The target is SH3 domain-binding glutamic acid-rich-like protein 3.

Target sequence: MGMGTIRVYYTSVTGSRQVSEVKQKQAEVTRILDINKTKYELIDVSISEHLLQEMRAKAGNPNAVPPQIFNGDDYCGVRKKNLDFVFKQ

Starting minibinder sequence: SPEEFYLAIFSLGGGIIAIVMVEADSRREIIRELKEEAESAAEKYDPDEVRVEVIGSDGEKVMDMTLKEMLEEVKKLQ

In silico complex, binder last:
Amino acid sequence: MGMGTIRVYYTSVTGSRQVSEVKQKQAEVTRILDINKTKYELIDVSISEHLLQEMRAKAGNPNAVPPQIFNGDDYCGVRKKNLDFVFKQ
Amino acid sequence: SPEEFYLAIFSLGGGIIAIVMVEADSRREIIRELKEEAESAAEKYDPDEVRVEVIGSDGEKVMDMTLKEMLEEVKKLQ
């Protein structure tokens, strides 16, 4: 089962102001997971349109942007006042 | 105050059950942002057995409590 396998969908593409904010959030996520000694896998959505669509399908949001965090097939949410997904078990 | 970035990690028996990304400008706002996830977890798990850790961008653990204690904090801020 996928319990305990954390997957972080991210993008390695650079160049725009919007991408810069995404990269900052991606760095914060991985930094915190590293400090907490949480094992995780990185999935780069920039290398394939299929991976981007996979991330969005798993998030249940066709406009989702990285970073997105999953525990196996379960969505681990992104919580912001004006965004986003609520994690549900 | 400017908003800062946190991860809230919910765990049971050493296994992570949820991770919530939070941007907030205060401790009270972090708790308010976690209300839905805390209540959802309490429907599935014993609140005394779930640990909630909130970690800031500098790696400082700003909260470390049981889900039961988190739910009590939620009530205080309503």
């Amino acid at each position: 089962m996928g319990m305990g396998t954390i997957r972080v969908y991210y993008t390695s593409v650079t160049g725009s102001r919007q991408v810069s904010e995404v990269k900052q959030k991606q760095a914060e996520v991985t930094r915190i997971l590293d400090i907490n000694k949480t094992k995780y896998e990185l999935i780069d959505v920039s290398i394939s349109e299929h991976l981007l669509q996979e991330m969005r399908a798993k998030a249940g949001n066709p406009n989702a942007v990285p970073p997105q965090i999953f525990n196996g097939d379960d969505y681990c949410g992104v919580r912001k006042k004006n965004l986003d997904f609520v994690f549900k078990q | 105050s400017p908003e800062e970035f946190y991860l809230a990690i919910f765990s049971l028996g050493g296994g992570i059950i949820a991770i919530v990304m939070v941007e907030a400008d205060s401790r009270r706002e972090i708790i308010r942002e976690l209300k839905e996830e805390a209540e959802s977890a309490a429907e599935k798990y014993d609140p005394d057995e779930v640990r909630v850790e909130v970690i800031g961008s500098d790696g400082e653990k700003v909260m470390d409590m049981t889900l039961k204690e988190m739910l009590e904090e939620v009530k205080k801020l309503q």

All structures and binding outcomes here are computational predictions, and none comes from an experiment.

## Candidate 1

Is the Phe5Trp/Glu33Gln variant a stronger binder than the starting design, the first baseline?

Prediction: No, far weaker. Binder Phe5, on the first strand, rests against target helix residues Glu28, Val29 and Ile32, while Glu33, on the binder's first helix, only grazes the target. The variant has no reliable bound structure. Tryptophan may be too bulky, but neither replacement is tested alone.

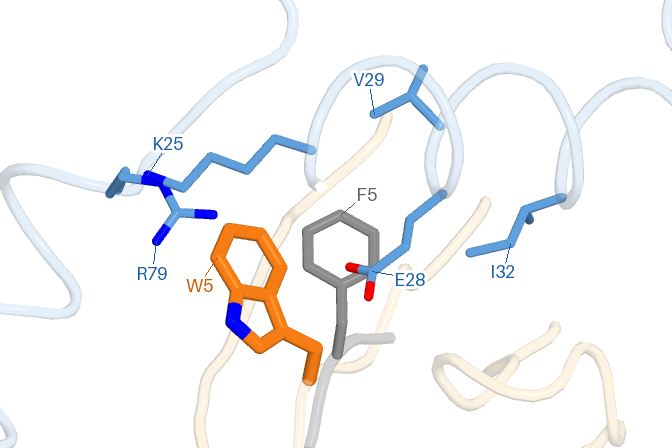
Phe5Trp near target Glu28, Val29 and Ile32, with the old side chain gray, the new one orange and target residues blue. Here and below, any dashes link polar atoms that lie close in one sampled model; a bond that most other predictions lack is treated as absent in the text.

## Candidate 2

Would Ile9Phe/Ala18Asn make a stronger or a weaker binder?

Prediction: Stronger, it seems, and it becomes the baseline. On the binder's first strand, Ile9 meets only target Asn36, whereas Phe9 also reaches target Ile32 and Leu33, plausibly burying more hydrophobic surface. On the second strand, binder Asn18 gives up alanine's contact with target Phe87. The binder shifts, and its Ser57 gains a hydrogen bond to target Glu28.

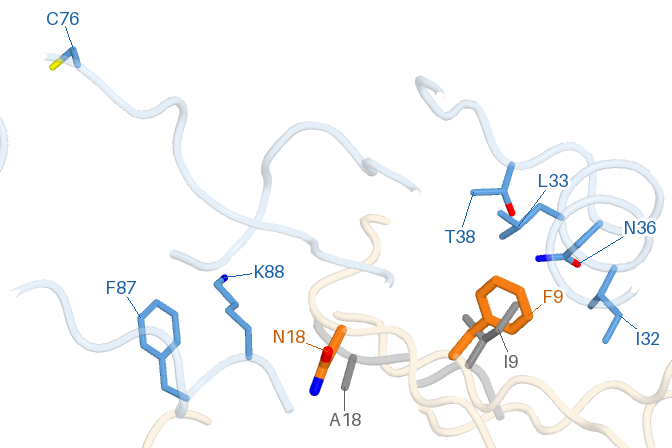
Ile9Phe/Ala18Asn with target Ile32, Leu33, Asn36 and Phe87.

## Candidate 3

Does Phe9His/Glu37His leave binding intact?

Prediction: No, it severely impairs binding, and no dependable complex emerges. Binder helix residue Glu37 has no lasting target contact, so suspicion falls on position 9. Histidine keeps a ring there but is probably too polar for target Ile32 and Leu33.

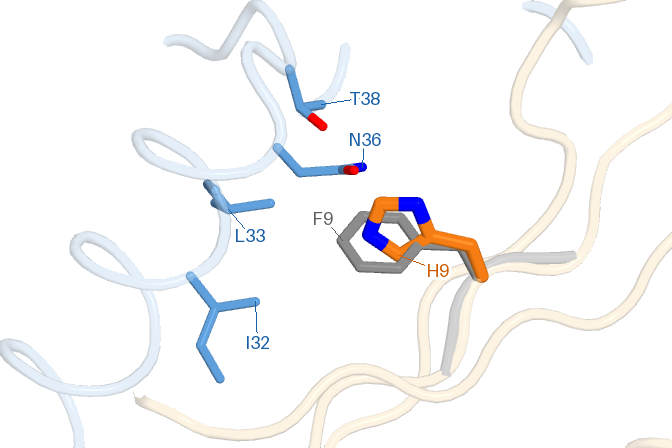
Phe9His, overlaid on the baseline pose, beside target Ile32, Leu33 and Asn36.

## Candidate 4

Does the Ile17Ala/Ser57Trp variant bind more tightly than the baseline?

Prediction: No, less tightly. Binder position 17 is marginal before and after. In a binder loop, Trp57 trades serine's hydrogen bond to target Glu28 for packing against it and a backbone hydrogen bond to target Arg31. The binder moves, perhaps to accommodate the ring, and its Met21 leaves target Val29.

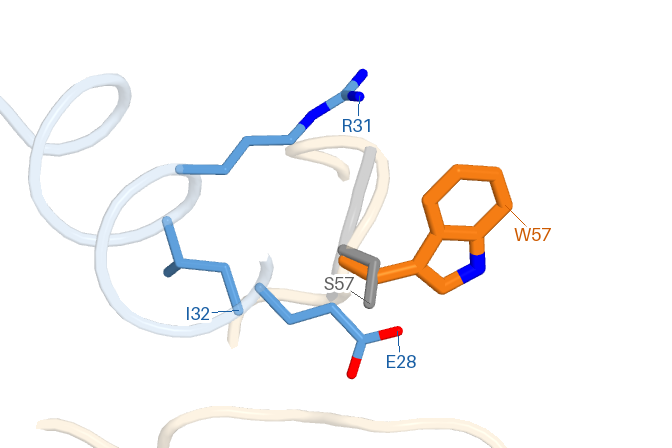
Ser57Trp near target Glu28, Arg31 and Ile32, with the old binder overlaid on the new pose.

## Candidate 5

Is Phe5Leu/Ser57Ala a stronger binder than the baseline?

Prediction: Yes, stronger, and both replacements carry forward. Binder Leu5 keeps target Val29 and exchanges target Glu28 and Ile32 for Lys25. Binder Ala57 rests on target Glu28 without serine's hydrogen bond.

The smaller side chains may let the binder settle differently. Its Met21 gains a backbone-to-backbone hydrogen bond with target Cys76, its Ile16 meets target Met3, and its Glu33 meets target Val78. In exchange, binder Ile16, Ile19 and Met21 lose their respective contacts with target Asn71, Ile69 and Val29.

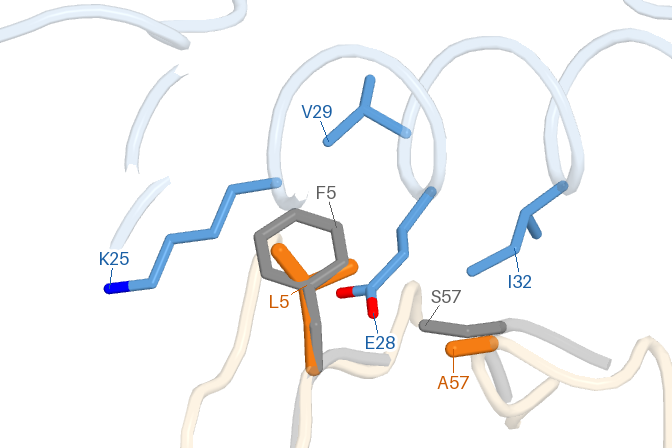
Phe5Leu/Ser57Ala near target Lys25, Glu28, Val29 and Ile32, with the old binder overlaid on the new pose.

## Candidate 6

Would Leu5Trp/Glu23Trp strengthen or weaken binding?

Prediction: Weaken it greatly, it seems. In the baseline, binder Leu5 and second-strand Glu23 both touch target Lys25, and the glutamate forms a salt bridge with it. The variant cannot be placed reliably. Losing that charge pair and crowding the target helix are both plausible causes.

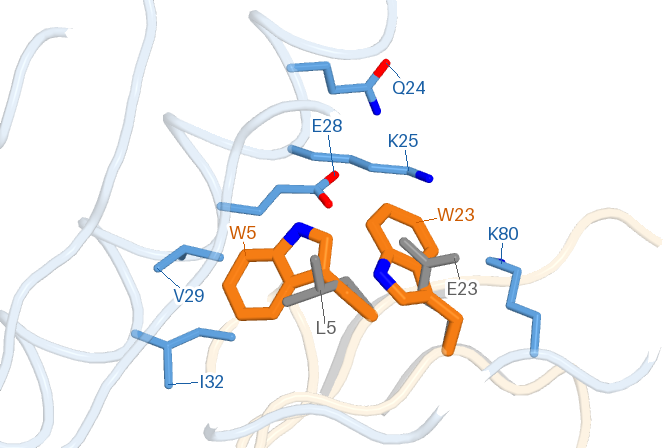
Leu5Trp/Glu23Trp, overlaid on the baseline pose, near target Lys25, Glu28 and Val29.

## Candidate 7

Does Ile19Leu/Glu33Leu preserve binding?

Prediction: Yes, essentially untouched, so the baseline stays. Leu19, on the binder's second strand, keeps target Ile6 and adds Cys76. Binder position 33 moves from target Val78 to Arg79 and Lys80. Binder Met21 gains packing with target Val78 and backbone hydrogen bonds with target Gly77 and Arg79, yet these additions bring no computed advantage.

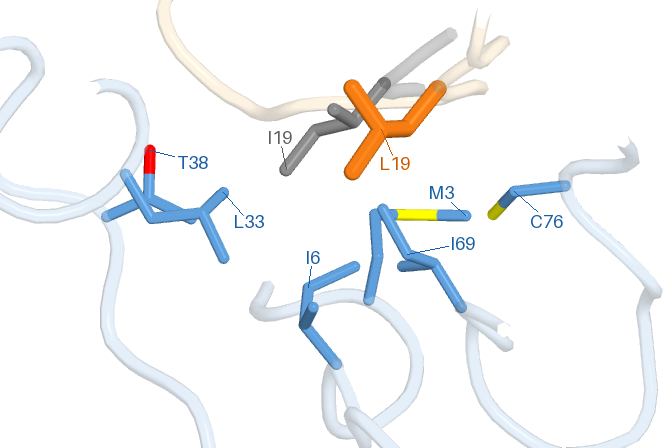
Ile19Leu among target Met3, Ile6, Ile69 and Cys76.

## Candidate 8

Does Glu23Trp/Gly56Leu hold the target more tightly than the baseline does?

Prediction: No, far less tightly. Binder Trp23 still lies against target Lys25 but cannot form the salt bridge, a likely cause. Position 56, on the binder's third strand, only brushes target Ile32 either way. As the binder shifts, it gains packing with target Glu28 and Ile32, but its Leu5, Met21 and Glu33 lose their respective links to target Lys25, Cys76 and Val78.

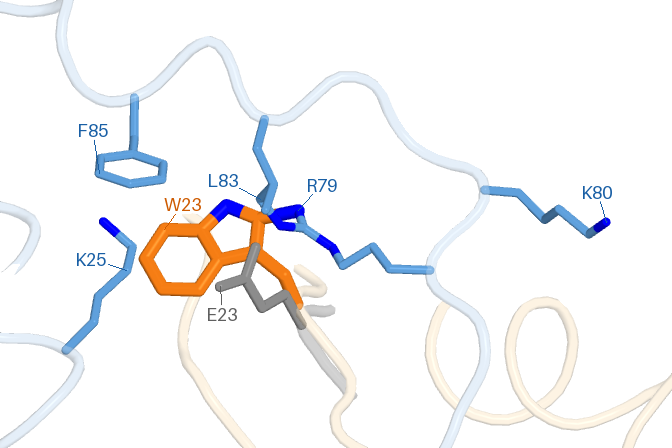
Glu23Trp with target Lys25, Arg79 and Lys80.

## Candidate 9

Is the Val20His/Ala57Glu variant a stronger binder than the baseline?

Prediction: No, weaker. Position 20, on the binder's second strand, merely skims the loop around target Cys76 with either residue. Binder Glu57 gains a backbone hydrogen bond to target Arg31 but puts a negative charge beside target Glu28, where alanine is neutral. Repulsion, added bulk or both may be responsible.

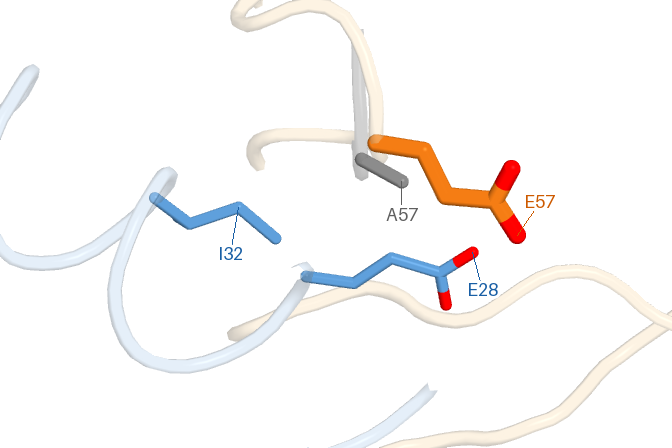
Ala57Glu beside target Glu28 and Ile32.

## Candidate 10

Would Ile19Val/Glu33His be a stronger or a weaker candidate?

Prediction: Neither; it seems equivalent, and the baseline stands. The shorter binder Val19 hardly reaches target Ile6, and binder His33 drops the contact with target Val78. Neither contact appears essential.

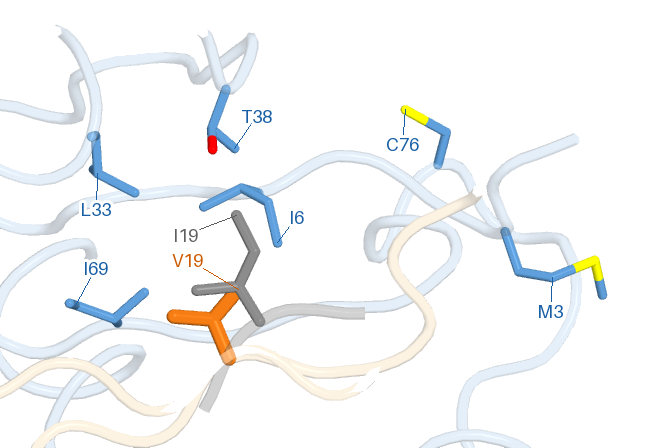
Ile19Val among target Met3, Ile6, Ile69 and Cys76.

## Candidate 11

Does Leu5Val/Glu23Tyr leave binding intact?

Prediction: No, it impairs binding. Binder Val5 keeps target Lys25 but falls short of target Val29. Binder Tyr23 touches that lysine without glutamate's salt bridge. Either loss could account for the result.

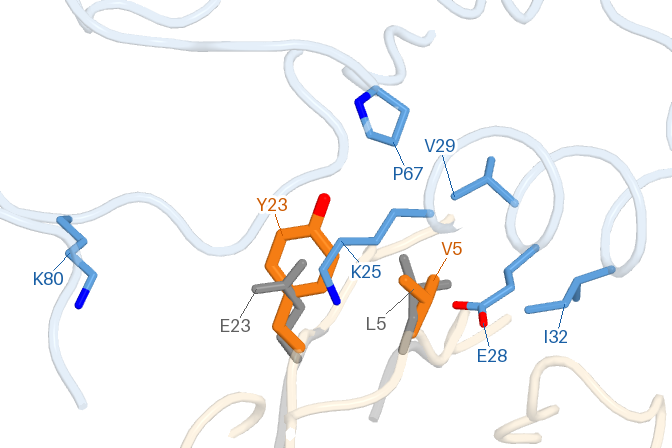
Leu5Val/Glu23Tyr near target Lys25, Glu28 and Val29.

## Candidate 12

Does the Met21Tyr/Ala57Tyr variant bind more tightly than the baseline?

Prediction: No, less tightly. On the binder's second strand, Tyr21 meets target Val29 and Val78, giving up methionine's packing with target Ile69 and backbone bond with target Cys76. Binder Tyr57 leaves target Glu28 for a backbone hydrogen bond to target Arg31. Binder Ile16 and Glu33 also lose their partners, suggesting that one or both rings disturb the fit.

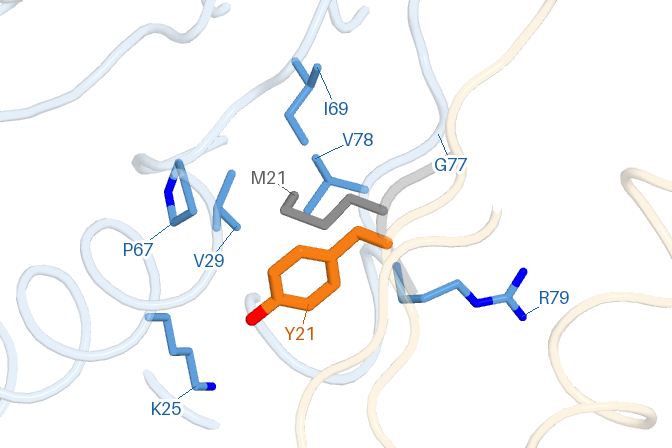
Met21Tyr among target Val29, Pro67, Ile69 and Val78.

## Candidate 13

Is Phe9Val/Ala57Leu a stronger binder than the baseline?

Prediction: No, much weaker. Binder Val9, probably too short, loses phenylalanine's hold on target Ile32, Leu33 and Asn36. Binder Leu57 adds target Ile32 and a backbone hydrogen bond to target Arg31. However, the binder slides, and the losses include the backbone bond between its Met21 and target Cys76.

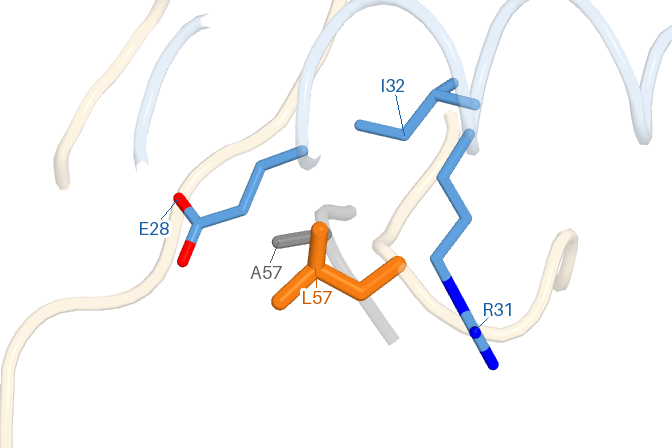
Ala57Leu beside target Glu28, Arg31 and Ile32.

## Candidate 14

Would Leu5Lys/Ile16Ala make a stronger or a weaker binder?

Prediction: Far weaker, it seems. With no trustworthy complex, the reasons must be inferred from the baseline. Binder Lys5 would bring a positive charge beside target Lys25 and hydrophobic Val29, while Ala16, on the binder's second strand, would likely fall short of target Met3.

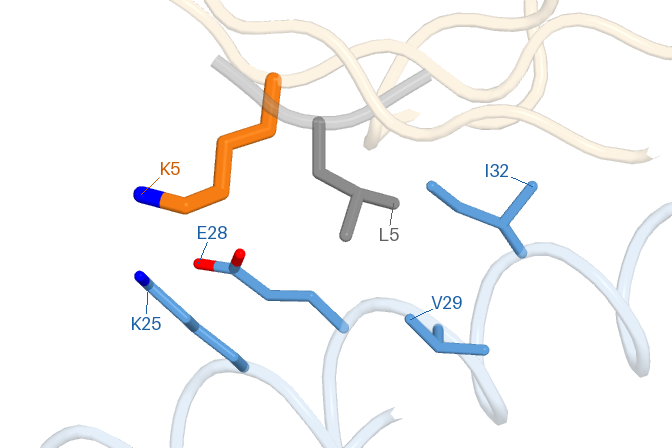
Leu5Lys near target Lys25, Glu28, Val29 and Ile32.

## Candidate 15

Does binding survive Ile55Leu/Gly56Tyr?

Prediction: Yes, essentially unchanged, and neither replacement is kept. On the binder's third strand, Leu55 retains target Ile32 but loses Asn36. Binder Tyr56, like glycine, only grazes target Ile32. Tolerance of this large ring points toward Glu23Trp as the trouble in candidate 8.

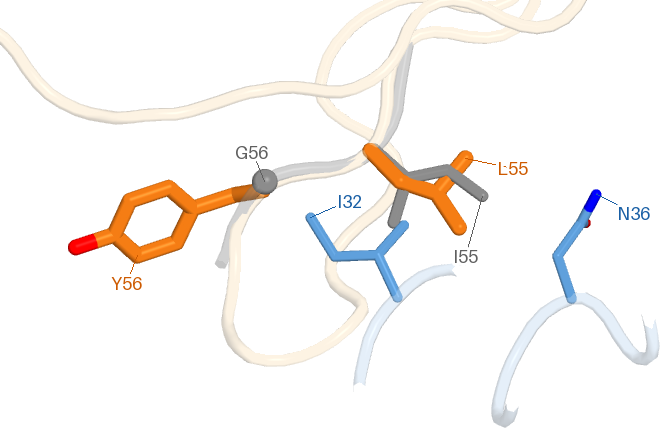
Ile55Leu/Gly56Tyr beside target Ile32 and Asn36.

## Candidate 16

Does Val20Gln/Glu33Leu bind the target more tightly than the baseline does?

Prediction: Yes, more tightly, and it becomes the baseline. Binder Gln20 settles against target Cys76, which valine only skims. Binder Leu33 keeps glutamate's contact with target Val78 using a hydrophobic side chain. Since Glu33Leu brings no net gain in candidate 7, glutamine's reach may matter more, though neither replacement is isolated.

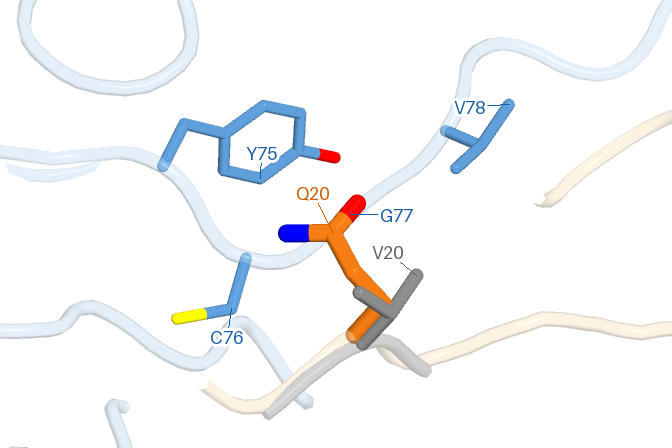
Val20Gln alongside target Tyr75, Cys76, Gly77 and Val78.

## Candidate 17

Is the Phe9Ile/Arg28Glu variant a stronger binder than the baseline?

Prediction: No, weaker. Binder helix position 28 has no lasting target contact either way. Binder Ile9 loses target Ile32 and Leu33 and only brushes Asn36 and Thr38, the likelier cause. Binder Gln20 gains hydrogen bonds to target Cys76 and Arg79, but binder Asn18 loses the one it has by now with target Asn71, and binder Ile16 leaves target Met3.

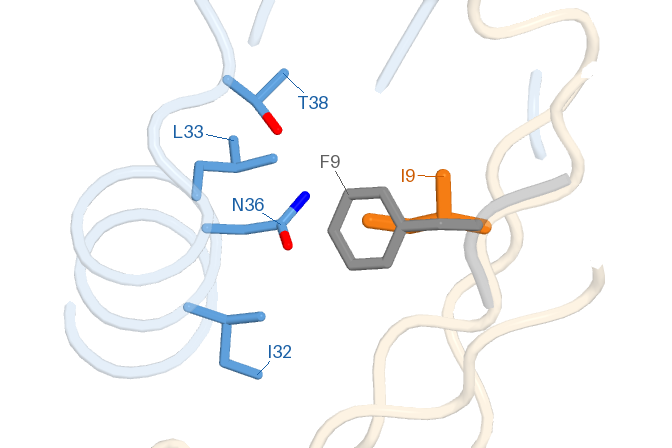
Phe9Ile beside target Ile32, Leu33, Asn36 and Thr38.

## Candidate 18

Would Arg32Glu/Gly56Asn strengthen or weaken binding?

Prediction: Neither; it seems equivalent, so the baseline holds. Binder helix position 32 makes no stable target contact with either charge, and binder Asn56 stays as peripheral to target Ile32 as glycine.

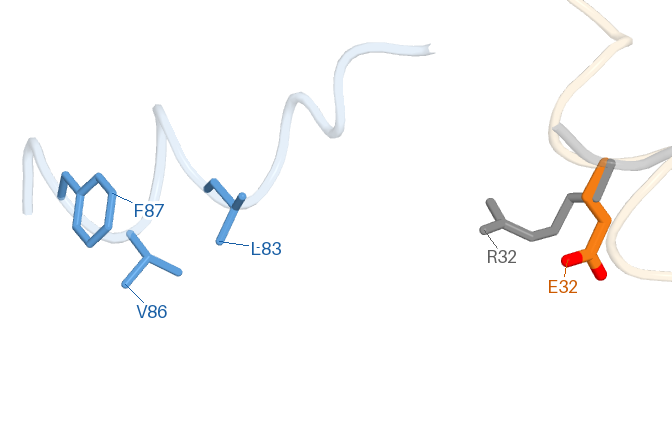
Arg32Glu with target Leu83, Val86 and Phe87.

## Candidate 19

Does Arg32Met/Leu33Met leave binding intact?

Prediction: Yes, essentially untouched, and the baseline remains. Binder position 32 still does not engage the target, while binder Met33 takes over leucine's contact with target Val78, one hydrophobic side chain standing in for another.

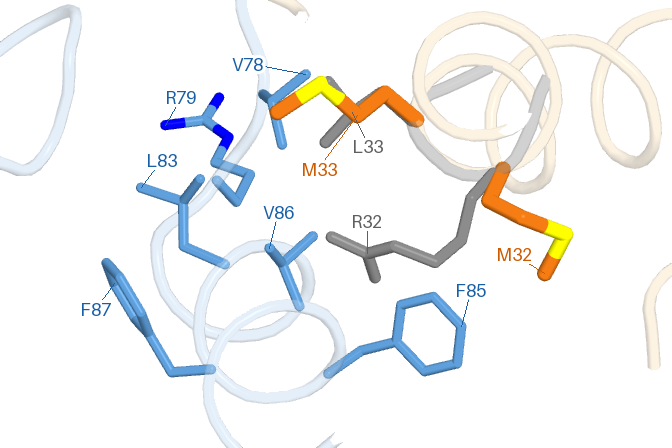
Arg32Met/Leu33Met with target Val78, Arg79, Leu83 and Phe87.

## The resulting design

The best design is candidate 16, which carries Phe5Leu/Ile9Phe/Ala18Asn/Val20Gln/Glu33Leu/Ser57Ala. It is predicted to bind far better than the starting design, with a confidently modelled interface.

Final sequence: SPEELYLAFFSLGGGIINIQMVEADSRREIIRLLKEEAESAAEKYDPDEVRVEVIGADGEKVMDMTLKEMLEEVKKLQ

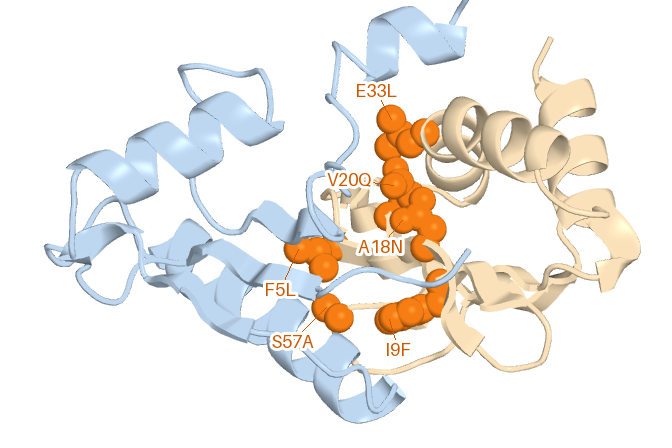
The final complex, with the target pale blue, the binder pale orange and side chains that differ from the start as orange spheres.

## What this target wants

Because the replacements come in pairs, preferences at single positions are inferences. Against the target helix, the predictions favor hydrophobic strand residues of well-matched size. Binder Phe9 covers target Ile32, Leu33 and Asn36, supported by binder Leu7 and Ile55, and candidates with histidine, valine or isoleucine at position 9 fare worse. Binder position 5 favors leucine against target Lys25 and Val29, while tryptophan, valine and lysine all accompany predicted losses.

Nearby, the predictions favor a negative charge at binder position 23, where glutamate pairs with target Lys25, and a small alanine at binder position 57 beside target Glu28. They argue against aromatic rings at the former and bulky or acidic residues at the latter.

Along the target loop, the favored arrangement has binder Gln20 against target Cys76, with binder Met21 bonded to that cysteine's backbone and packed against target Ile69. Hydrophobic binder Ile16 and Ile19 cover target Met3 and Ile6. Conservative changes at binder positions 19 and 55, and more varied ones at 32, 33 and 56, can leave predicted binding about the same.